# Fitting a nanobody to a charged surface of octanoyltransferase

This site on octanoyltransferase posed a mixed chemical problem. Arginines and lysines lay among hydrophobic side chains, an acidic loop and an exposed strand edge. A binder covering such a surface displaces water from polar groups and has to offer them something in return.

Target: MSCDLVEWKIESSPIDYQEAVYFMQRKVDSISDGLQKELVWLLEHPALYTAGTGATVEDLLASNLLPVYSTNRGGKYTYHGPGQRIAYVMLNLKTRNKCNVRLYVKTLGDWIINTLSHFSIKSYFNPDLIGVWVTHNGIEKKIAAFGIRIRKWITYHGVSVNIYTDLSHYLGIVPCGIKEYGVTSFKQLGVNVSYEEFDIVLEKKFNEIFSSFN

Starting nanobody: EVQLVESGGGVVQPGRSLRLSCAASGFTFSDYDMHWVRQAPGKGLEWIGYIDTGGSTYYNPSLKSLVTISRDDSTNTLYLQMNSLRAEDTAIYYCAKSFYYGKGGDYDVYDTYWGKGTLVTVSS

Co-folded model of the target and the binder:
């Protein structure tokens, strides 16, 4: 199966955000040139915020508590930090004959939904409201967020999943002035898993779901 | 700076119609799919529908007969027409920008960007 050709890199220590971005940019170039294999990179970052082009000073309530990295992505603020499992996914969609951005994003959603289902967490991916959602006490809450870039049909960045994330850090940002839709985690839902347990299932489900990308 | 500003909300009687507007700035409006979403008091988010860059519309099946989404790329404005309003349509209504952006093998996809919302109260 072509999923056996994708390398997996799992970090045991938090990775600096800018170092990770630099690594991914070089990896994307190498994959594009045919010099390196595709990669799924599992990690976490030290606590930080990222700011998209739509972010305003009013949307940042905790500006002096965590580092803030400006980005060229659209949108407002997001949070990364310990307990949030990040999967950076670097695939060559052109060599897979799958040059379809919406299909790729849907496939990522299916991957996360099936992973959560293994842990008995019923979830939904809405390609029109990007994110993986659960209903908790009658309220929709986001458990996984997407940030995807594609350059010359090579993907990078990916998905963040709240396992035991300190959700209080989301109180330091107010996305878009909306009364905050909730965020949640495995831990808040009463599901206690380690990164190791999560990663094993994540890789298994990747191989199952991305088999159609051969 | 991306801005989405909804307007046209207010108190309206059951059975009436209402048109909401969303003024967009800070991006090339015509390049993006645009969405409407609502949140009733004490409820979760409910997706209403979207309109793509070619003008084709897609709706939540439960709302399809009640709403019409349109866009005017010359004025960077998104519209939501709602007909035969009911008390259960009371909600804050948000426009949202899809982040499926790019072409030619270069794309960005991010979480949806939301406006600040406009309140619609359907009350006799």

All structures and effects on binding were computational predictions, and none was measured. Residues are numbered sequentially along each chain, without an antibody scheme. Each step was built on, and compared with, the current lead, initially the starting nanobody.

## CDR3 along the target's strands

The first step was Y110L+T112F. Binder Tyr110 had rested against target Arg73 and Gly147 and hydrogen-bonded to Arg149, while Thr112 grazed target Asp128, Leu129 and Ile130. Once these replacements were introduced, the predicted interaction weakened. No reliable pose emerged to show which was responsible.

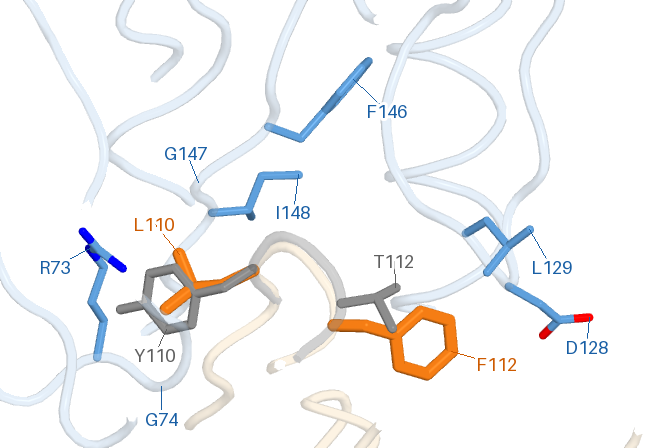
Y110L+T112F near Arg73, Leu129 and Gly147, with old side chains gray, new ones orange and target residues blue. Here and below, any dashes link polar atoms that lie close in one sampled model; the description keeps to bonds found in a majority of the models.

In D108E+V109T, binder Asp108 had formed salt bridges with target Arg149 and Arg151, and Val109 had touched target Val105 while pairing backbones with Ile148. This sequence was predicted to bind more loosely. Its placement was uncertain, but a longer acid or a hydroxyl on a nonpolar patch may have fitted poorly.

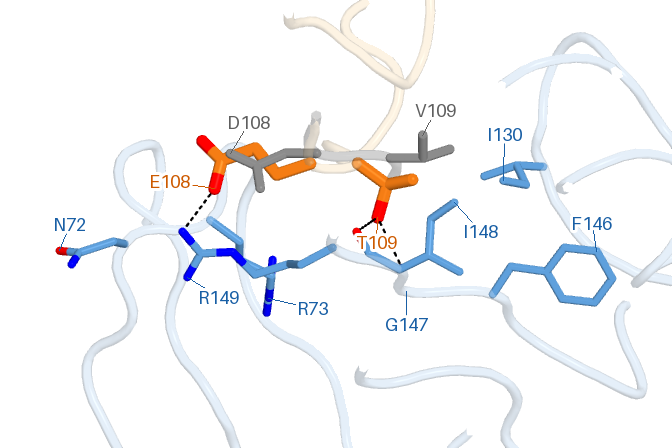
D108E+V109T beside target Arg73, Ile148 and Arg149.

F99Y+D111I altered binder Phe99, which lay on target Gly74 and Gly75, and Asp111, which engaged target Lys142 and the Phe146 backbone. In predicted binding, the variant was inferior to the current lead. It had no dependable pose, though isoleucine's inability to form a salt bridge offered a plausible cause.

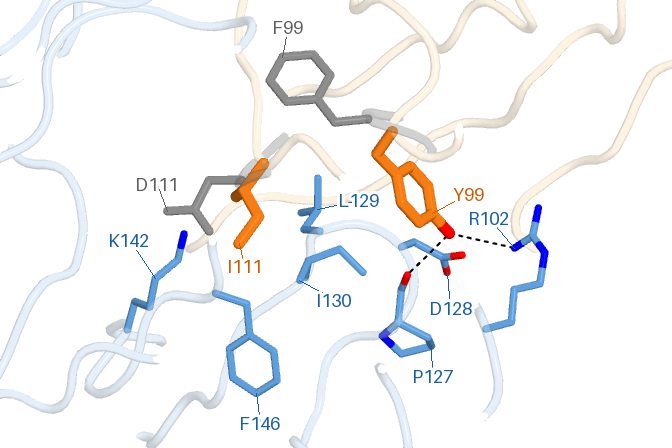
F99Y+D111I with target Asp128, Lys142 and Phe146.

D108Y+T112F put rings in place of the binder's acid facing target Arg149 and Arg151 and its threonine near Leu129. The model said this weakened the interface. The geometry was unresolved, so lost charge and added bulk both remained possible explanations.

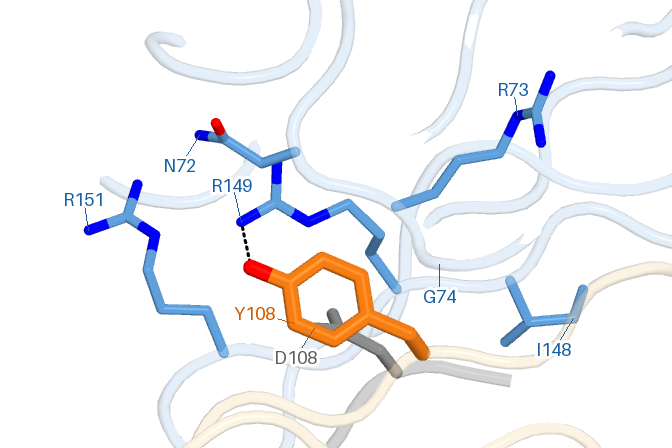
D108Y beside target Arg149 and Arg151.

Y110W+Y113R changed binder Tyr110, beside target Arg73, and Tyr113, which covered target Gly54, Gly75 and Lys76. The pair seemed to hurt predicted binding. No clear arrangement resulted, but tryptophan may have been too large, or arginine unwelcome near Lys76.

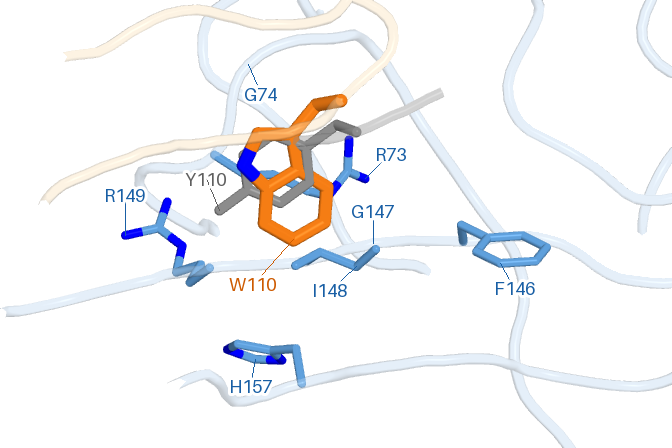
Y110W among target Arg73, Gly147 and Arg149.

## The helix and the surrounding loops

F99R+Y100H replaced binder Phe99, on the target's glycines, and Tyr100, which nestled against target Val101, Arg102 and Val105 in a helix and Ile130 nearby. With both introduced, the computed interaction weakened. The binder could not be placed reliably, perhaps because more polar side chains suited these surfaces less well.

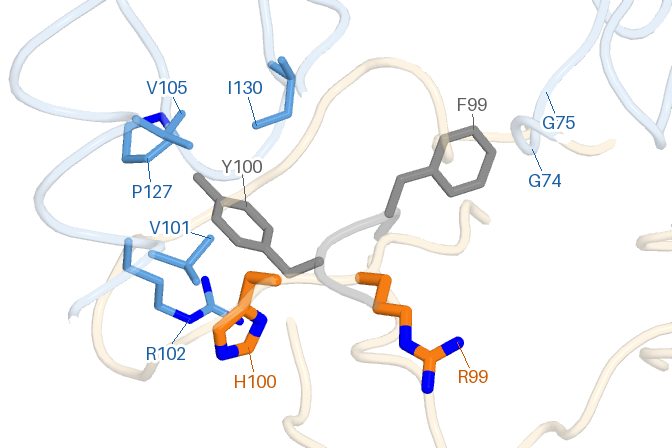
F99R+Y100H laid onto the earlier design's pose, near target Gly74, Arg102 and Val105.

Y100R+Y113F exchanged the same helix-facing tyrosine and removed the hydroxyl from binder Tyr113, next to target Lys76. The sequence bound more loosely in the prediction. Repulsion between the new arginine and target Arg102 was conceivable, although no trustworthy structure supported it.

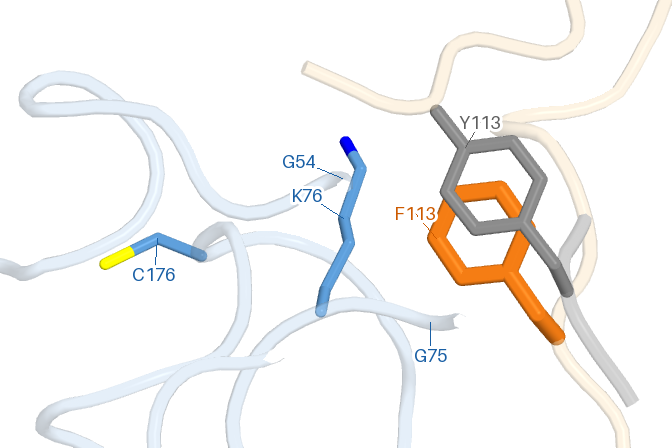
Y113F near target Gly54, Lys76 and Cys176.

Y110F+D111E removed the binder's hydroxyl near target Arg149 and lengthened its acid facing Lys142. Predicted binding was on par with the current lead, which was retained. Phe110 lay against target Arg73, Gly147 and Arg149, and Glu111 kept the salt bridge. The hydrogen bonds to Arg149 and the Phe146 backbone disappeared, suggesting that both were dispensable.

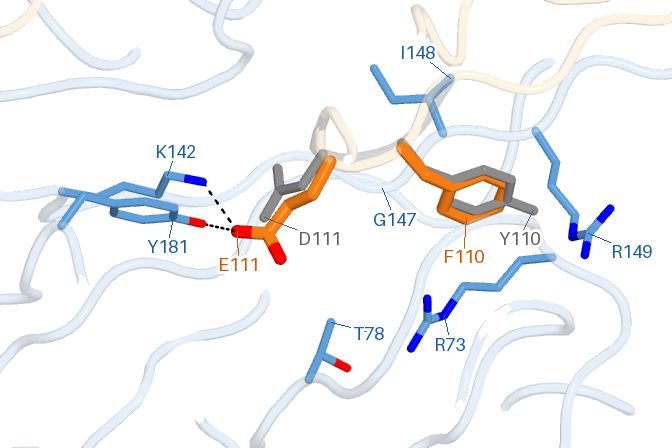
Y110F+D111E with target Arg73, Lys142 and Arg149.

Y100T+D106S shortened binder Tyr100, on the helix, and Asp106, which touched target Arg151 and hydrogen-bonded to the Lys152 backbone. The variant was expected to be a poorer binder than the current lead. Its pose was unsettled, and the smaller side chains may have fallen short of their partners.

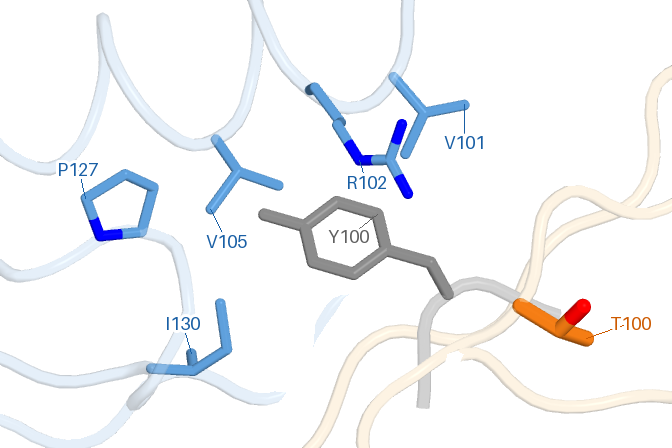
Y100T facing target Val101, Arg102 and Val105.

Y50V+D111S changed binder Tyr50 in CDR2, which leaned on target Asp128, and the acid paired with target Lys142. The model indicated a weaker interface and gave no firm pose. Loss of the salt bridge was again a reasonable suspect, though valine could have contributed.

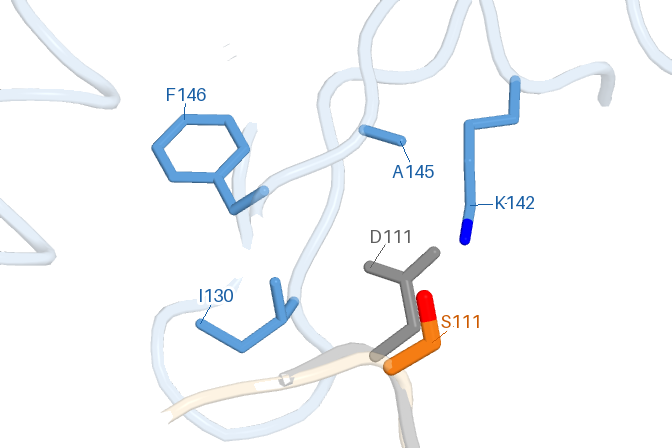
D111S near target Lys142 and Phe146.

Y110Q+Y113G removed the binder rings resting on target Arg73 and around Gly75. This appeared to harm computed binding. No convincing complex formed, possibly because packing was lost and glycine made CDR3 more flexible.

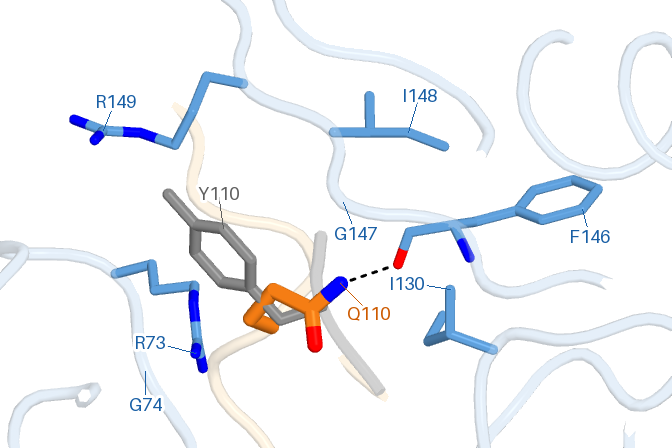
Y110Q beside target Arg73, Gly147 and Arg149.

## Around target Asp128

Y50R+T112P replaced the binder tyrosine on target Asp128 and the threonine skimming the same loop. Once the pair was introduced, the predicted interaction strengthened, and this variant became the current lead. Arg50 formed a salt bridge with Asp128, despite lying close to the target's positive Arg102. Pro112 only brushed target Cys176, while binder Phe99 left Gly74 and gained contact with Asp128 and Ile130. Charge pairing, a stiffer CDR3 or both may have helped.

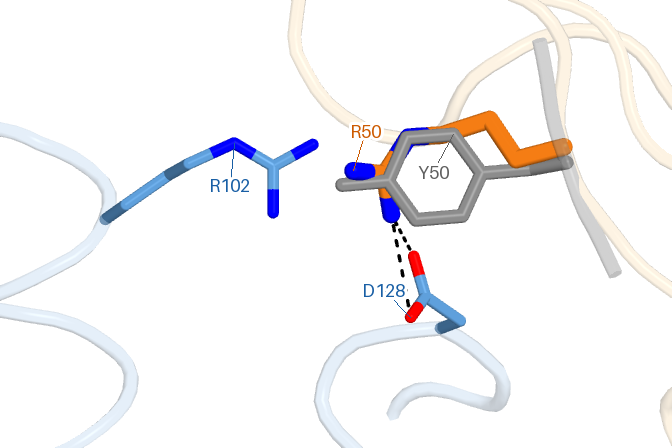
Y50R with target Arg102 and Asp128.

R50E+P112F reversed the binder charge facing target Asp128 and enlarged the proline near Cys176. This sequence was predicted to bind far more loosely, with no credible pose. Glutamate probably repelled Asp128, but every variant carrying Phe112 had also fared badly, so the blame could not be assigned.

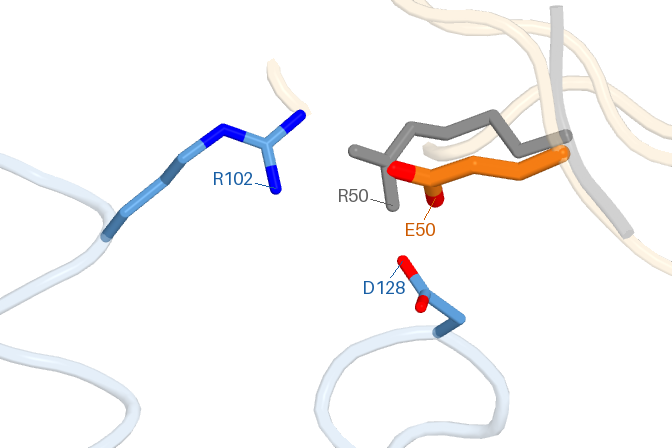
R50E near target Arg102 and Asp128.

R50K+F99M exchanged the binder's salt-bridging arginine and Phe99, now lying on target Asp128, Leu129 and Ile130. Expected binding matched the current lead, and neither replacement was kept. Lys50 preserved the bridge, while Met99 merely grazed target Gly75. Either cation apparently served, and the ring's packing seemed to offer little net benefit.

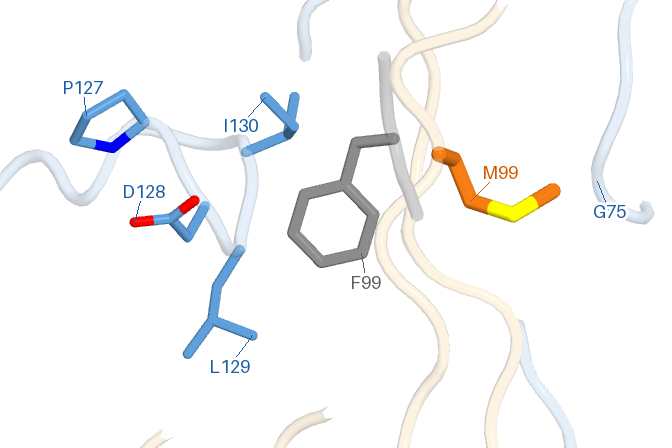
F99M with target Gly75, Asp128 and Ile130.

F99G+G104E removed that ring altogether and put an acid at binder Gly104, which lightly touched target Trp153. The model said the interface strengthened greatly, and both replacements passed into the current lead. Gly99 made no lasting contact and Glu104 still only skimmed Trp153, so their own contacts did not explain the gain. Elsewhere, binder Tyr100 gained a hydrogen bond to the target's Pro127 backbone, Arg50 settled against Asp128, and Pro112 met Leu129. Removing the ring may have let these neighbours seat better, although Glu104 could also have complemented the site's positive charge.

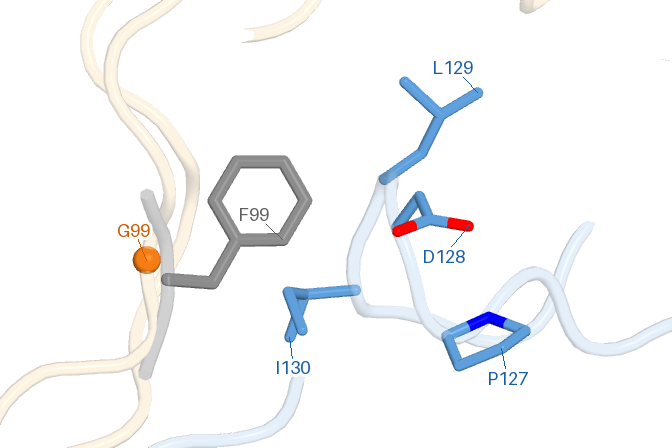
F99G beside target Pro127, Asp128, Leu129 and Ile130.

## The strand edge and the glycine loop

G105I+D111F altered binder Gly105, whose backbone bonded to those of target Lys152 and Trp153, and Asp111, the partner of target Lys142. The pair seemed to damage predicted binding severely and left the pose undefined. Isoleucine may have strained a backbone shape suited to glycine, while phenylalanine offered Lys142 no countercharge.

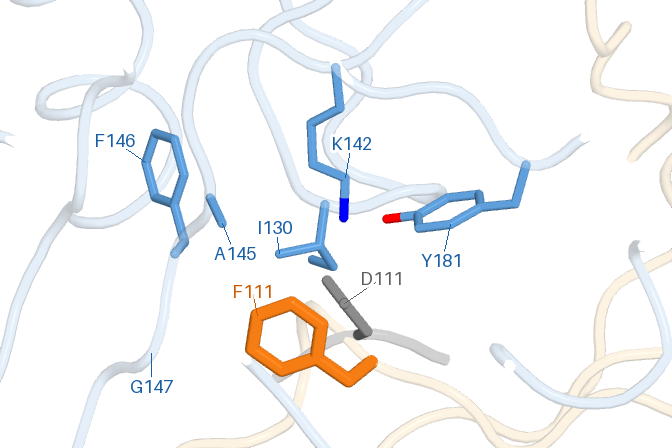
D111F laid onto the earlier design's pose, near target Lys142 and Phe146.

H35N+Y110L changed binder His35 in CDR1, against target Asp128, and Tyr110, against target Arg73. The predicted interaction persisted essentially unaltered, and the current lead stayed. Asn35 scarcely reached Asp128, Leu110 rested on target Gly74, and binder Trp47 gained contact with target Asn126. A ring at position 110 thus appeared unnecessary in this background.

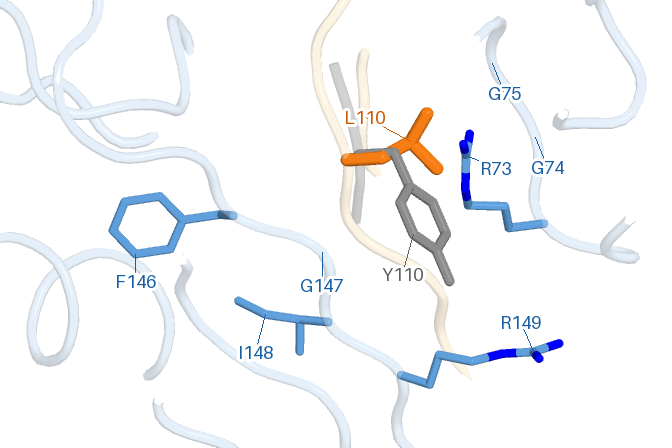
Y110L near target Arg73, Gly74 and Gly75.

R50Y+Y110H returned tyrosine to the binder position bridging target Asp128 and replaced the ring on Arg73. In modelled binding, the variant fell below the current lead. Tyr50 touched Asp128 without a salt bridge, while His110 lay on target Gly74 and Gly75 and hydrogen-bonded to the latter's backbone. The lost charge pair was a likely cost, though histidine's effect was not isolated.

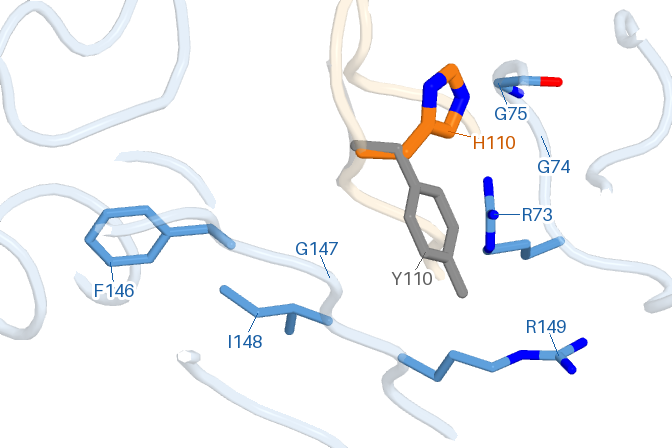
Y110H beside target Arg73, Gly74 and Gly75.

## The whole interface

The best design of the series carried Y50R+F99G+G104E+T112P. It was predicted to bind far better than the start, with moderate confidence in the modelled interface.

Final nanobody: EVQLVESGGGVVQPGRSLRLSCAASGFTFSDYDMHWVRQAPGKGLEWIGRIDTGGSTYYNPSLKSLVTISRDDSTNTLYLQMNSLRAEDTAIYYCAKSGYYGKEGDYDVYDPYWGKGTLVTVSS

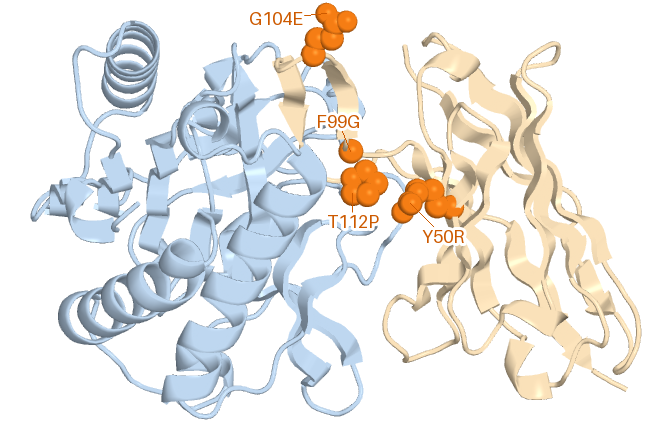
The whole final complex, with the target pale blue, the binder pale orange and side chains differing from the start as orange spheres.

Because replacements came in pairs, preferences at single positions remained inferences. The predictions favored a CDR3 that paired its backbone with the target's through Gly105, Tyr107 and Val109, and laid Tyr100 against the helix. Binder framework residues Val37, Leu45, Trp47, Tyr94 and Trp114 together covered target Leu129, Trp133 and Ile178, although these were never varied.

The predictions also favored matched charges: an acid at binder position 111 for target Lys142, Asp108 for Arg149 and Arg151, and arginine or lysine at 50 for Asp128, alongside the unvaried Asp33 facing Arg102. The best combination had glycine at binder position 99, glutamate at 104, proline at 112 and tyrosine at 113, while 110 could accept phenylalanine or leucine. The features to avoid, judging by the predicted losses, were an uncharged residue at 111, an acid at 50, phenylalanine at 112, bulk at 105, and replacement of Tyr100 or Tyr113.